Designing a Minibinder Against a Pseudonocardia VapC Toxin

A tryptophan lies among leucines and an isoleucine on the surface of our target, forming a nonpolar patch bordered by charged side chains. The target is a VapC family toxin from a type II toxin-antitoxin system of Pseudonocardia.

Target sequence: MTDIEVVIDTSVLVKWLHADNETEVAEPRVIREAHREGRLTAYILDVTPYELGNMLVGSLRWAPDRVADLLDTLLVICGPPLTPAPAWRRDAATLTTEHRLSFYDASFAAAARAMGTPLISADKKLLKPDLAMTATQFVEEHGNHIRKTP

Starting binder, with 86 residues in three helices: MDLREELIEILKKVIKLWKKFLKSDDNSEEKSEIVEEIRELYKDLKKMKRKVKDDEELREFFEEIEFFFLQLVFDQFDKLIELEQQ

Here is the predicted structure of the unmutated complex.
């Protein structure tokens, strides 16, 4: 299998599903296809299904049964989700204070740091303090490997 | 049951579920139940990773089954997105 591992947040994951009024759609989907093909492993956090579900129902107005089915498939595709360890939670609390993040945003960064992997995000609150990189930055950094079909 | 037989049994179960999935109605409770069963089988498959790592032939077979699982579920993921965009 592949040695490349990443954590993605909900801002990137939603671009796997939806393109209308979204910027930077192609690069998250390159990551999706690389994950599908086994060229990298994309991880999500345990809170990600809740965040995505809230967005799908509330903002995108998906049918409830379809939201449930999509989340079930996501949990196979990217599961099992990462769950906090004690050191992870402590780091998240520190990052929350240091960077004025929500605890949820800081938890994505803490998870990636604990794994020694990049966090991929479109969220400026994570990008500005360099706690994450954009999908475009990641794809450019990993170039041909990410884009190749096996 | 040996490890090869366990892998074959998992593969048989997922193929059976997948065939049932293709025959069921879109957006049905039956499809939701099948995806849940596939998720549980995937957990069982993942537990075997450490057991097969030192046998090259079994490891390759495991990886083929894992890739097959992933393709099936990604196909459903894409289908659900398509249905919402219609």
């Amino acid at each position: 299998m592949t040695d490349i591992e990443v954590v993605i947040d909900t801002s990137v994951l939603v671009k796997w599903l939806h393109a209308d009024n979204e910027t930077e759609v192609a690069e998250p989907r390159v990551i999706r296809e690389a994950h599908r093909e086994g060229r990298l492993t994309a991880y999500i956090l345990d809170v990600t299904p809740y965040e995505l579900g809230n967005m799908l129902v509330g903002s995108l107005r998906w049918a409830p049964d379809r939201v449930a089915d999509l989340l079930d498939t996501l949990l196979v595709i990217c599961g099992p989700p990462l769950t906090p360890a004690p050191a992870w939670r402590r780091d998240a609390a520190t990052l929350t204070t240091e960077h004025r993040l929500s605890f949820y945003d800081a938890s994505f960064a803490a998870a990636a740091r604990a794994m020694g992997t990049p966090l991929i995000s479109a969220d400026k609150k994570l990008l500005k303090p360099d706690l994450a990189m954009t999908a475009t930055q990641f794809v450019e950094e990993h170039g041909n490997h990410i884009r190749k079909t096996p | 049951m040996d490890l090869r037989e366990e892998l074959i049994e998992i593969l048989k179960k997922v193929i059976k579920l997948w065939k049932k999935f293709l025959k069921s109605d879109d957006n049905s409770e039956e499809k939701s139940e099948i995806v849940e069963e596939i998720r549980e089988l995937y957990k069982d498959l993942k537990k075997m990773k450490r057991k097969v790592k030192d046998d090259e032939e079994l490891r390759e077979f495991f990886e083929e089954i894992e890739f097959f699982f992933l393709q099936l579920v990604f196909d459903q993921f894409d289908k659900l997105i398509e249905l919402e965009q219609q």

All structures and binding changes here are computational predictions, not experimental observations. Each candidate is made from the template, meaning the best design so far. Residues belong to the binder unless identified as the target's.

1. Problem: Would you expect Phe77 to Thr, Ile81 to Lys and Glu84 to Asp to help this binder engage the target? Solution: No, they are predicted to hinder it severely. In the template's helix 3, Phe77 meets the target's nonpolar patch at Trp16, Leu17, Leu70 and Ile77, Ile81 touches target Leu17, and Glu84 forms a salt bridge with target Arg66. The candidate cannot be placed reliably, perhaps because threonine and lysine cover a greasy surface poorly.

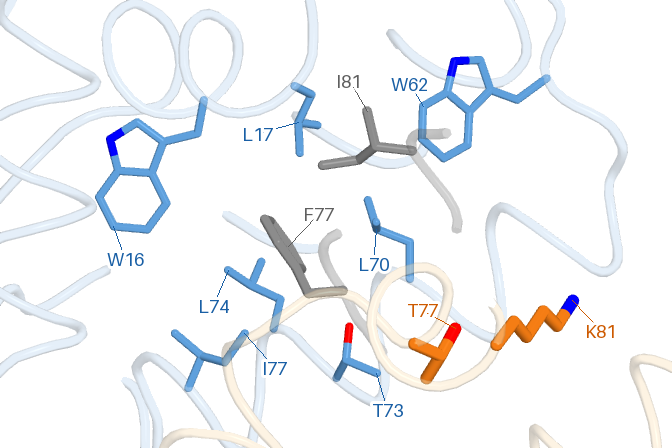
Phe77 to Thr and Ile81 to Lys on the template's pose, with old side chains gray, new ones orange and target residues, including Trp16 and Leu17, blue. In every panel, a dashed line is a polar contact in that particular model; the description keeps to bonds found in a majority of the models.

2. Problem: Assuming a candidate with Arg39 to Gln and Gln71 to Ser were built, would it beat the template? Solution: Most likely yes, by a wide predicted margin, and it becomes the template. In helix 2, position 39 trades a salt bridge with target Asp72 for a hydrogen bond to the target's Leu75 backbone and contact with its Pro80. In helix 3, Ser71 gives up a hydrogen bond to the target's Arg36 backbone. The binder shifts, bringing Trp18 and Phe21 of helix 1 onto the target, which may explain the gain.

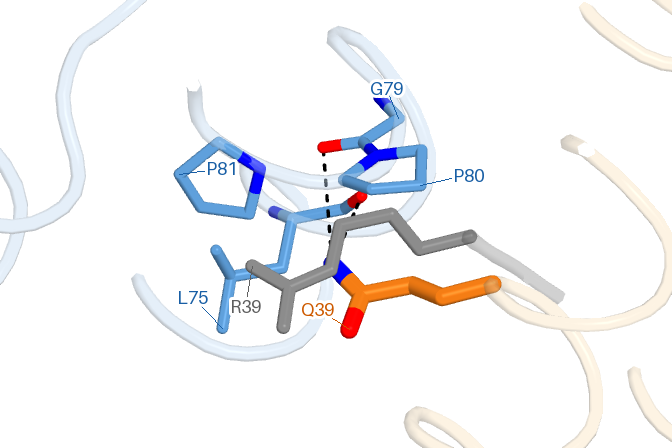
Arg39 to Gln near target Leu75 and Pro80, with the old binder laid onto the new pose.

3. Problem: Suppose Phe74 to Glu, Phe77 to Gln and Leu83 to Asp were introduced. What would happen to binding? Solution: It is predicted to weaken greatly, with no dependable bound arrangement. In the template, Phe74 rests against target Arg32, His35, Arg36 and Ile77, and Leu83 against target Arg66. Acids might seem suited to those arginines, but stripping helix 3 of so much nonpolar surface, including Phe77, probably costs more than charge pairing returns.

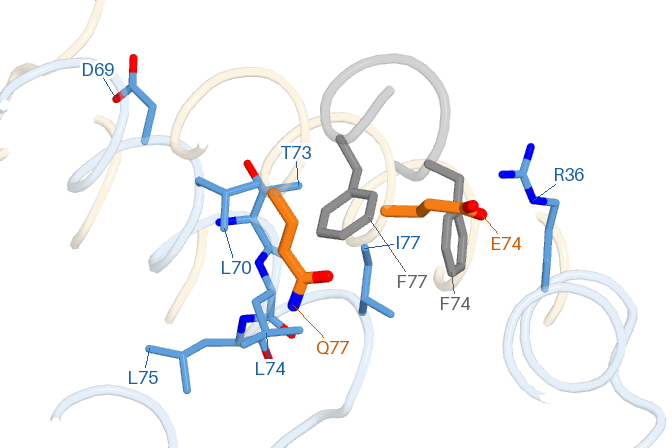
Phe74 to Glu and Phe77 to Gln on the template's pose, near target Arg36, Leu70 and Ile77.

4. Problem: Would you expect Ser32 to Tyr and Glu84 to Ala to help? Solution: No, modelled binding falls sharply. Neither residue at position 32 of helix 2 makes a lasting contact. Ala84 still touches target Trp62 but loses glutamate's salt bridge to target Arg66 and hydrogen bond to the target's Ala63 backbone. Those links plausibly secure the end of helix 3.

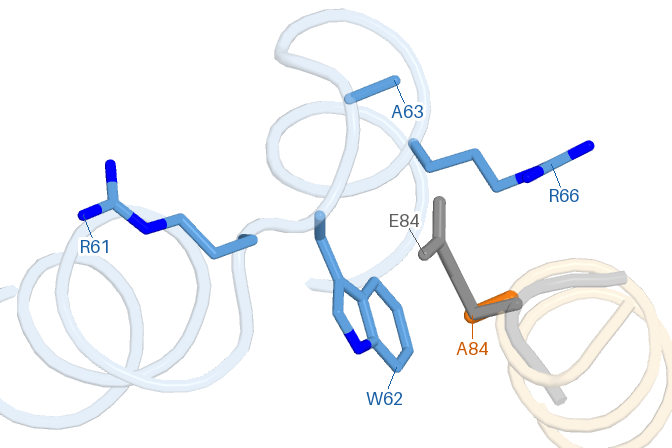
Glu84 to Ala beside target Trp62, Ala63 and Arg66.

5. Problem: If built, would a candidate with Trp18 to Arg, Asp25 to Lys and Asp75 to Leu beat the template? Solution: Probably not; it is predicted to fall far short, and its placement is uncertain. Asp25 in a loop and Asp75 in helix 3 have no steady target partners, whereas Trp18 leans on target Thr73 and Val76. Replacing that ring may hurt, as may the added positive charge near an arginine-rich site.

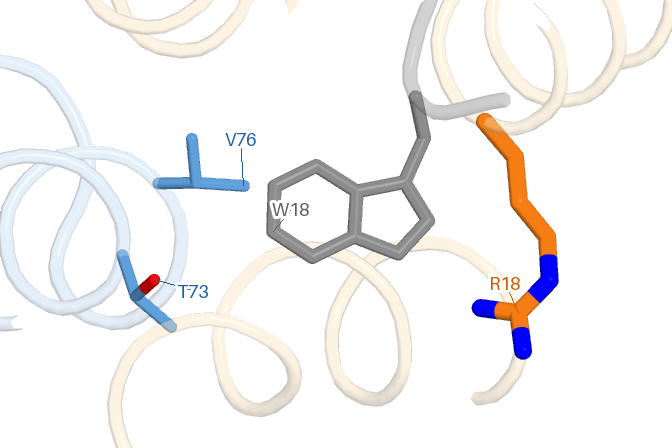
Trp18 to Arg on the template's pose, beside target Thr73 and Val76.

6. Problem: Suppose Val35 to Thr and Glu84 to Ala were introduced. How would binding respond? Solution: Expect a large drop, with no clear docking position. Threonine puts a hydroxyl where Val35 of helix 2 meets target Asp72 and Val76. Alanine again removes the Glu84 carboxylate, strengthening the suspicion that it matters, although it is not changed alone.

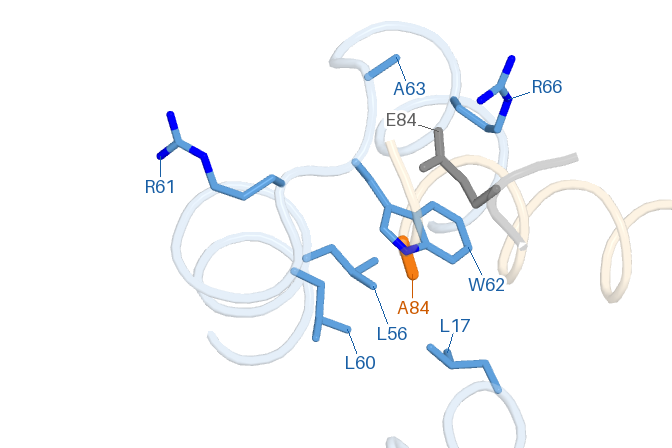
Glu84 to Ala on the template's pose, near target Trp62, Ala63 and Arg66.

7. Problem: Should Ser32 to Lys, Val35 to Ala and Glu63 to Asp help the binder engage? Solution: No, predicted engagement is much poorer. Lys32 gains a salt bridge to target Asp69, but Ala35 no longer reaches target Asp72 and Val76, and Asp63 in helix 3 loses glutamate's hold on target Met1. The binder shifts, and Trp18 and Phe21 lose contacts. The new charge pair apparently cannot offset the lost packing.

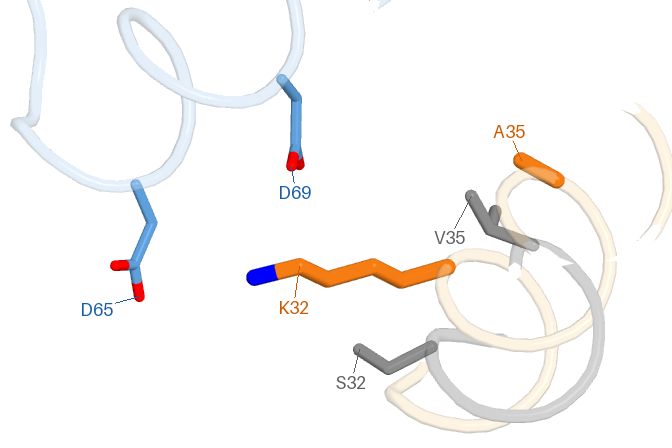
Val35 to Ala and Ser32 to Lys near target Asp65 and Asp69, with the old binder laid onto the new pose.

8. Problem: Assuming a candidate with Gln39 to Arg and Tyr42 to Trp were built, would it bind better? Solution: Probably not; it is computed to be far weaker. Arg39 loses the hydrogen bond to the target's Leu75 backbone. Tyr42 lies against the target's Gly79 and Pro80 loop, whereas tryptophan only grazes target Val76 and Gly79. This edge of the site may accommodate larger side chains poorly.

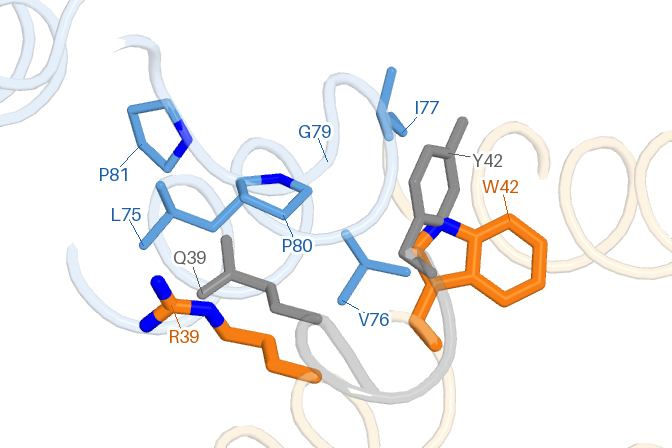
Tyr42 to Trp and Gln39 to Arg beside target Leu75, Val76, Gly79 and Pro80.

9. Problem: Suppose Phe67 to Val, Ile81 to Val and Leu83 to Ala were introduced. What would happen? Solution: Binding is predicted to improve, and this becomes the template. Val67 keeps contact with target Glu37 and Val81 with target Leu17, while Ala83 only brushes target Arg66. That arginine now hydrogen bonds to the binder's Leu80 backbone, and Phe77 exchanges target Thr73 for target Leu74. Smaller side chains may let helix 3 settle more comfortably.

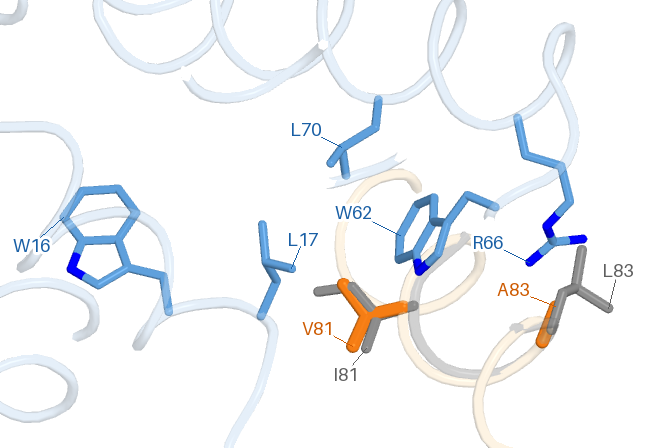
Ile81 to Val and Leu83 to Ala near target Leu17, Trp62 and Arg66.

10. Problem: Would you expect Gln39 to Tyr and Val73 to Asn to help? Solution: No, they are predicted to hinder binding badly, leaving no trustworthy pose. Asparagine puts a polar amide where Val73 of helix 3 meets the target's nonpolar Val76 and Ile77. Tyrosine may also fail to reproduce the Gln39 hydrogen bond, so either could be responsible.

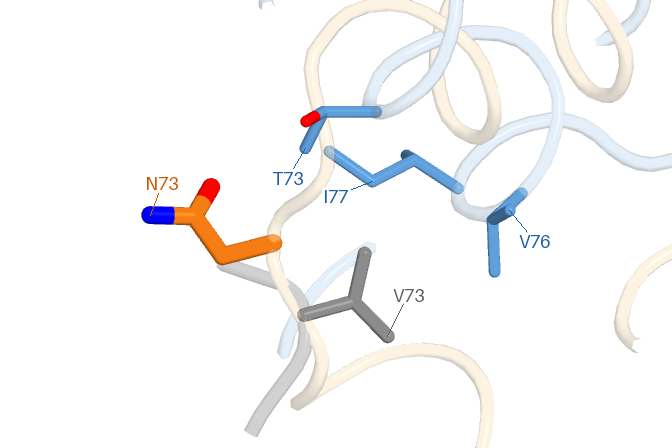
Val73 to Asn on the template's pose, facing target Thr73, Val76 and Ile77.

11. Problem: If built, would a candidate with Ile38 to Leu and Leu80 to Ile outdo the template? Solution: Probably not; its modelled binding is far worse. Leu38 in helix 2 still touches target Val76, and Ile80 still meets target Asp69 and Leu70. However, position 80 loses its backbone hydrogen bond to target Arg66, Tyr42 loses one to target Val76, and Trp18 loses its packing. Other contacts form along helix 2, so the size of the drop is not readily explained.

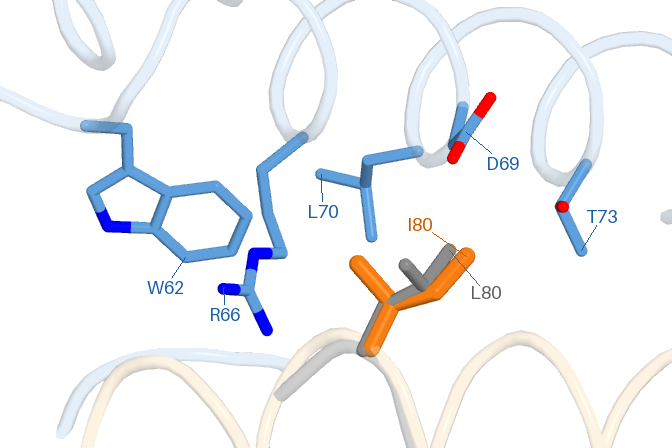
Leu80 to Ile among target Trp62, Arg66, Asp69 and Leu70.

12. Problem: Suppose Gln39 to Met, Glu63 to Ile, Phe77 to Leu and Ala83 to Asp were introduced. What would binding do? Solution: It is expected to weaken drastically, and no convincing complex emerges. Methionine and isoleucine lack the polar groups that bond to the target's backbone at Leu75 and Met1. Leucine may also underfill the space Phe77 occupies, but these effects cannot be separated.

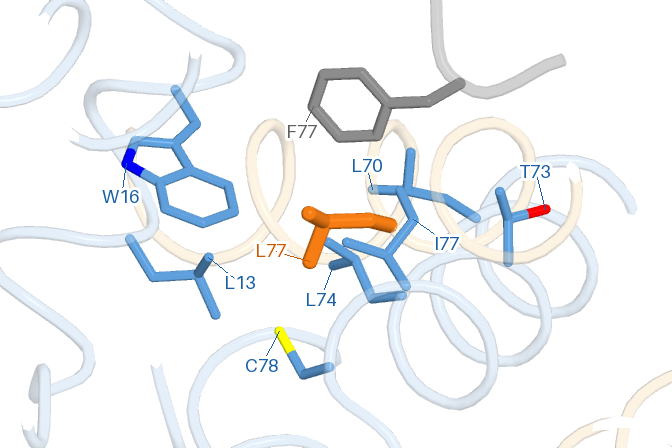
Phe77 to Leu on the template's pose, near target Trp16, Leu70, Leu74 and Ile77.

13. Problem: Would you expect Glu63 to Ala, Phe74 to Tyr and Phe77 to Arg to aid engagement? Solution: No, the prediction is much worse, with the binder's position unresolved. Alanine removes the side chain reaching target Met1, and tyrosine adds a hydroxyl near target Arg32 and Arg36. The likeliest problem is Arg77, which would put a charge into the nonpolar patch.

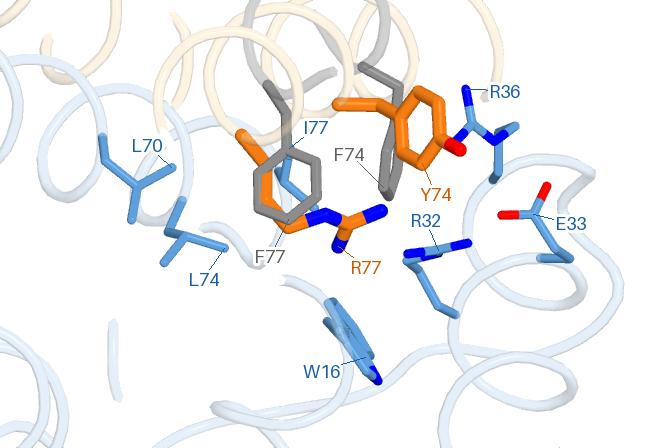
Phe77 to Arg and Phe74 to Tyr on the template's pose, near target Trp16, Arg32, Arg36 and Leu74.

14. Problem: Assuming a candidate with Lys49 to Thr, Phe62 to Trp, Phe69 to Tyr and Phe77 to Leu were built, would it beat the template? Solution: Probably not; it is predicted to fall short. Positions 49 and 62 make no steady target contact before or after, and Tyr69 adds a hydrogen bond to the target's Val76 backbone. Leu77 stays in the patch but no longer reaches target Trp16, suggesting that shape matters as well as greasiness.

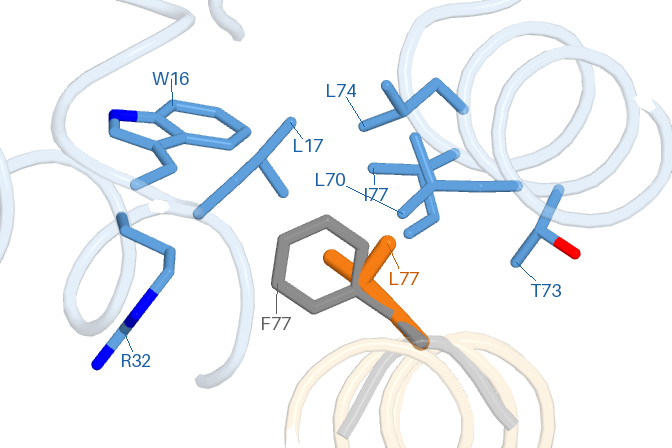
Phe77 to Leu among target Trp16, Leu17, Leu70 and Ile77.

15. Problem: Suppose Lys31 to Ile, Lys46 to Met, Glu63 to Phe and Leu80 to Ile were introduced. How would binding change? Solution: It is predicted to improve, making this the template. Ile31 replaces a salt bridge to target Asp69 with packing, and its helix 2 neighbours Ser32 and Val35 now reach that residue too. Phe63 meets target Gly38 instead of target Met1, position 46 remains without a steady partner, and Trp18 and Phe21 lose contacts. Ile80 stays against target Asp69 and Leu70; since candidate 11 also carries it, the accompanying substitutions probably make the difference.

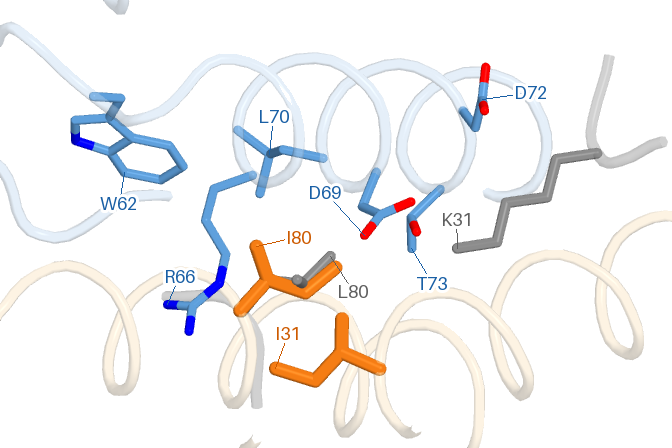
Leu80 to Ile and Lys31 to Ile near target Arg66, Asp69 and Leu70.

16. Problem: Should Ser32 to Asp, Phe63 to Tyr, Ile80 to Val and Glu84 to Asp help? Solution: No, computed binding is far weaker. Tyr63 hydrogen bonds to the target's Gly38 backbone, and Val80 retains isoleucine's partners. Asp32 pairs with target Arg66 but sits near target Asp65 and Asp69, which probably repel it. Asp84 bonds to target Trp62, yet seems too short to keep glutamate's polar links to target Ala63 and Arg66.

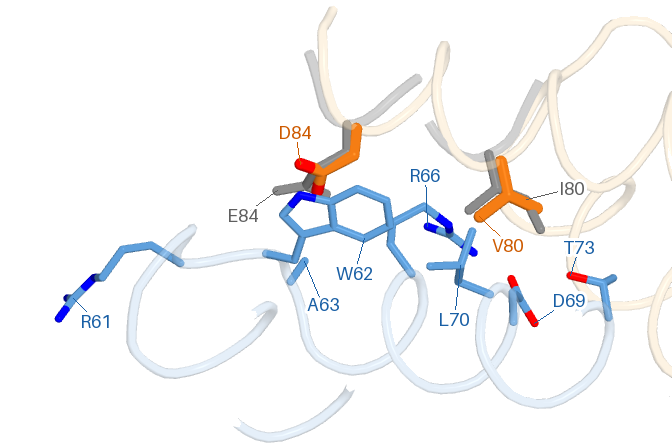
Ile80 to Val and Glu84 to Asp near target Trp62, Ala63, Arg66 and Leu70.

17. Problem: If built, would a candidate with Leu3 to Asn, Lys43 to Arg and Val73 to Ala beat the template? Solution: Probably not; they are predicted to be about even, so the template stays. Positions 3 and 43 have no lasting target contacts either way. Ala73 only skims target Val76 and Ile77, so valine's bulk seems dispensable. Candidate 10 may therefore have suffered from asparagine's polarity or from Tyr39.

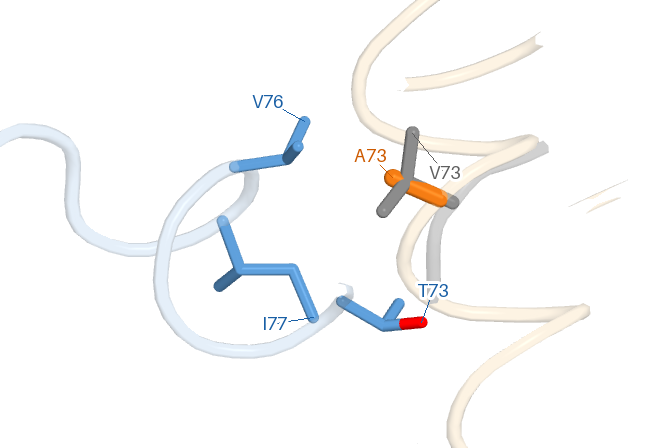
Val73 to Ala facing target Thr73, Val76 and Ile77.

18. Problem: Suppose Ser28 to Asp and Glu64 to Lys were introduced. What would happen to binding? Solution: Little change is predicted, and the template stays. In helix 2, Asp28 turns a glancing contact with target Arg66 into a salt bridge, while position 64 has no steady target partner. The charge pair may gain little over its interactions with water.

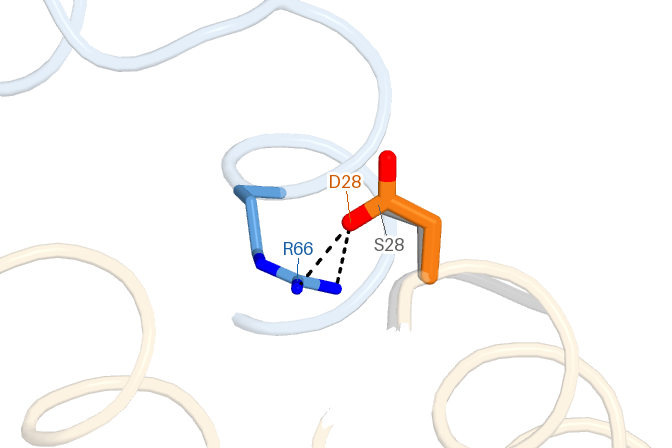
Ser28 to Asp beside target Arg66.

The best design overall is candidate 15, which also carries the substitutions of candidates 2 and 9. It has a confidently modelled interface and is predicted to bind far better than the starting binder.

Final sequence: MDLREELIEILKKVIKLWKKFLKSDDNSEEISEIVEEIQELYKDLMKMKRKVKDDEELREFFFEIEVFFLSLVFDQFDKIVEAEQQ

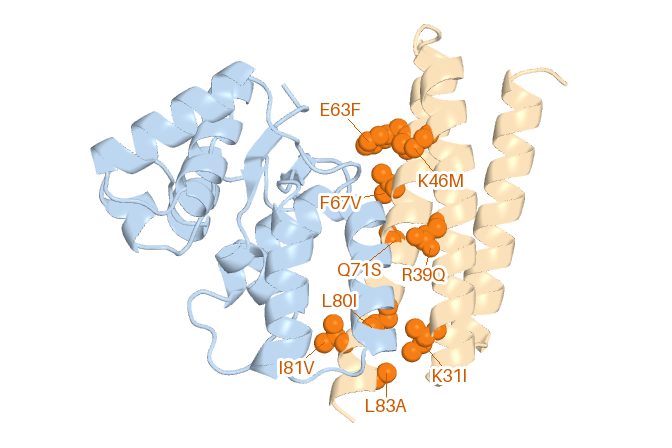
The final complex, with the target pale blue, the binder pale orange and side chains that differ from the start as orange spheres.

The predictions favor a binder whose helix 3 presents aromatic rings at Phe74 and Phe77 to the target's nonpolar patch and its rim, supported by aliphatic side chains at positions 70, 80 and 81. They favor glutamate at 84, long enough to reach target Ala63 and Arg66, while small side chains suffice at 67, 73 and 83. Along helix 2, they favor Ile31, Ser32 and Val35 against target Asp69, with Ile38, a neutral Gln39 and Tyr42 around target Asp72 and Val76.

The predictions disfavor polar or charged residues at 77, shorter side chains at 84, bulkier ones at 39 and 42, and an acid at 32. Because every candidate combines substitutions, each of these preferences remains an inference.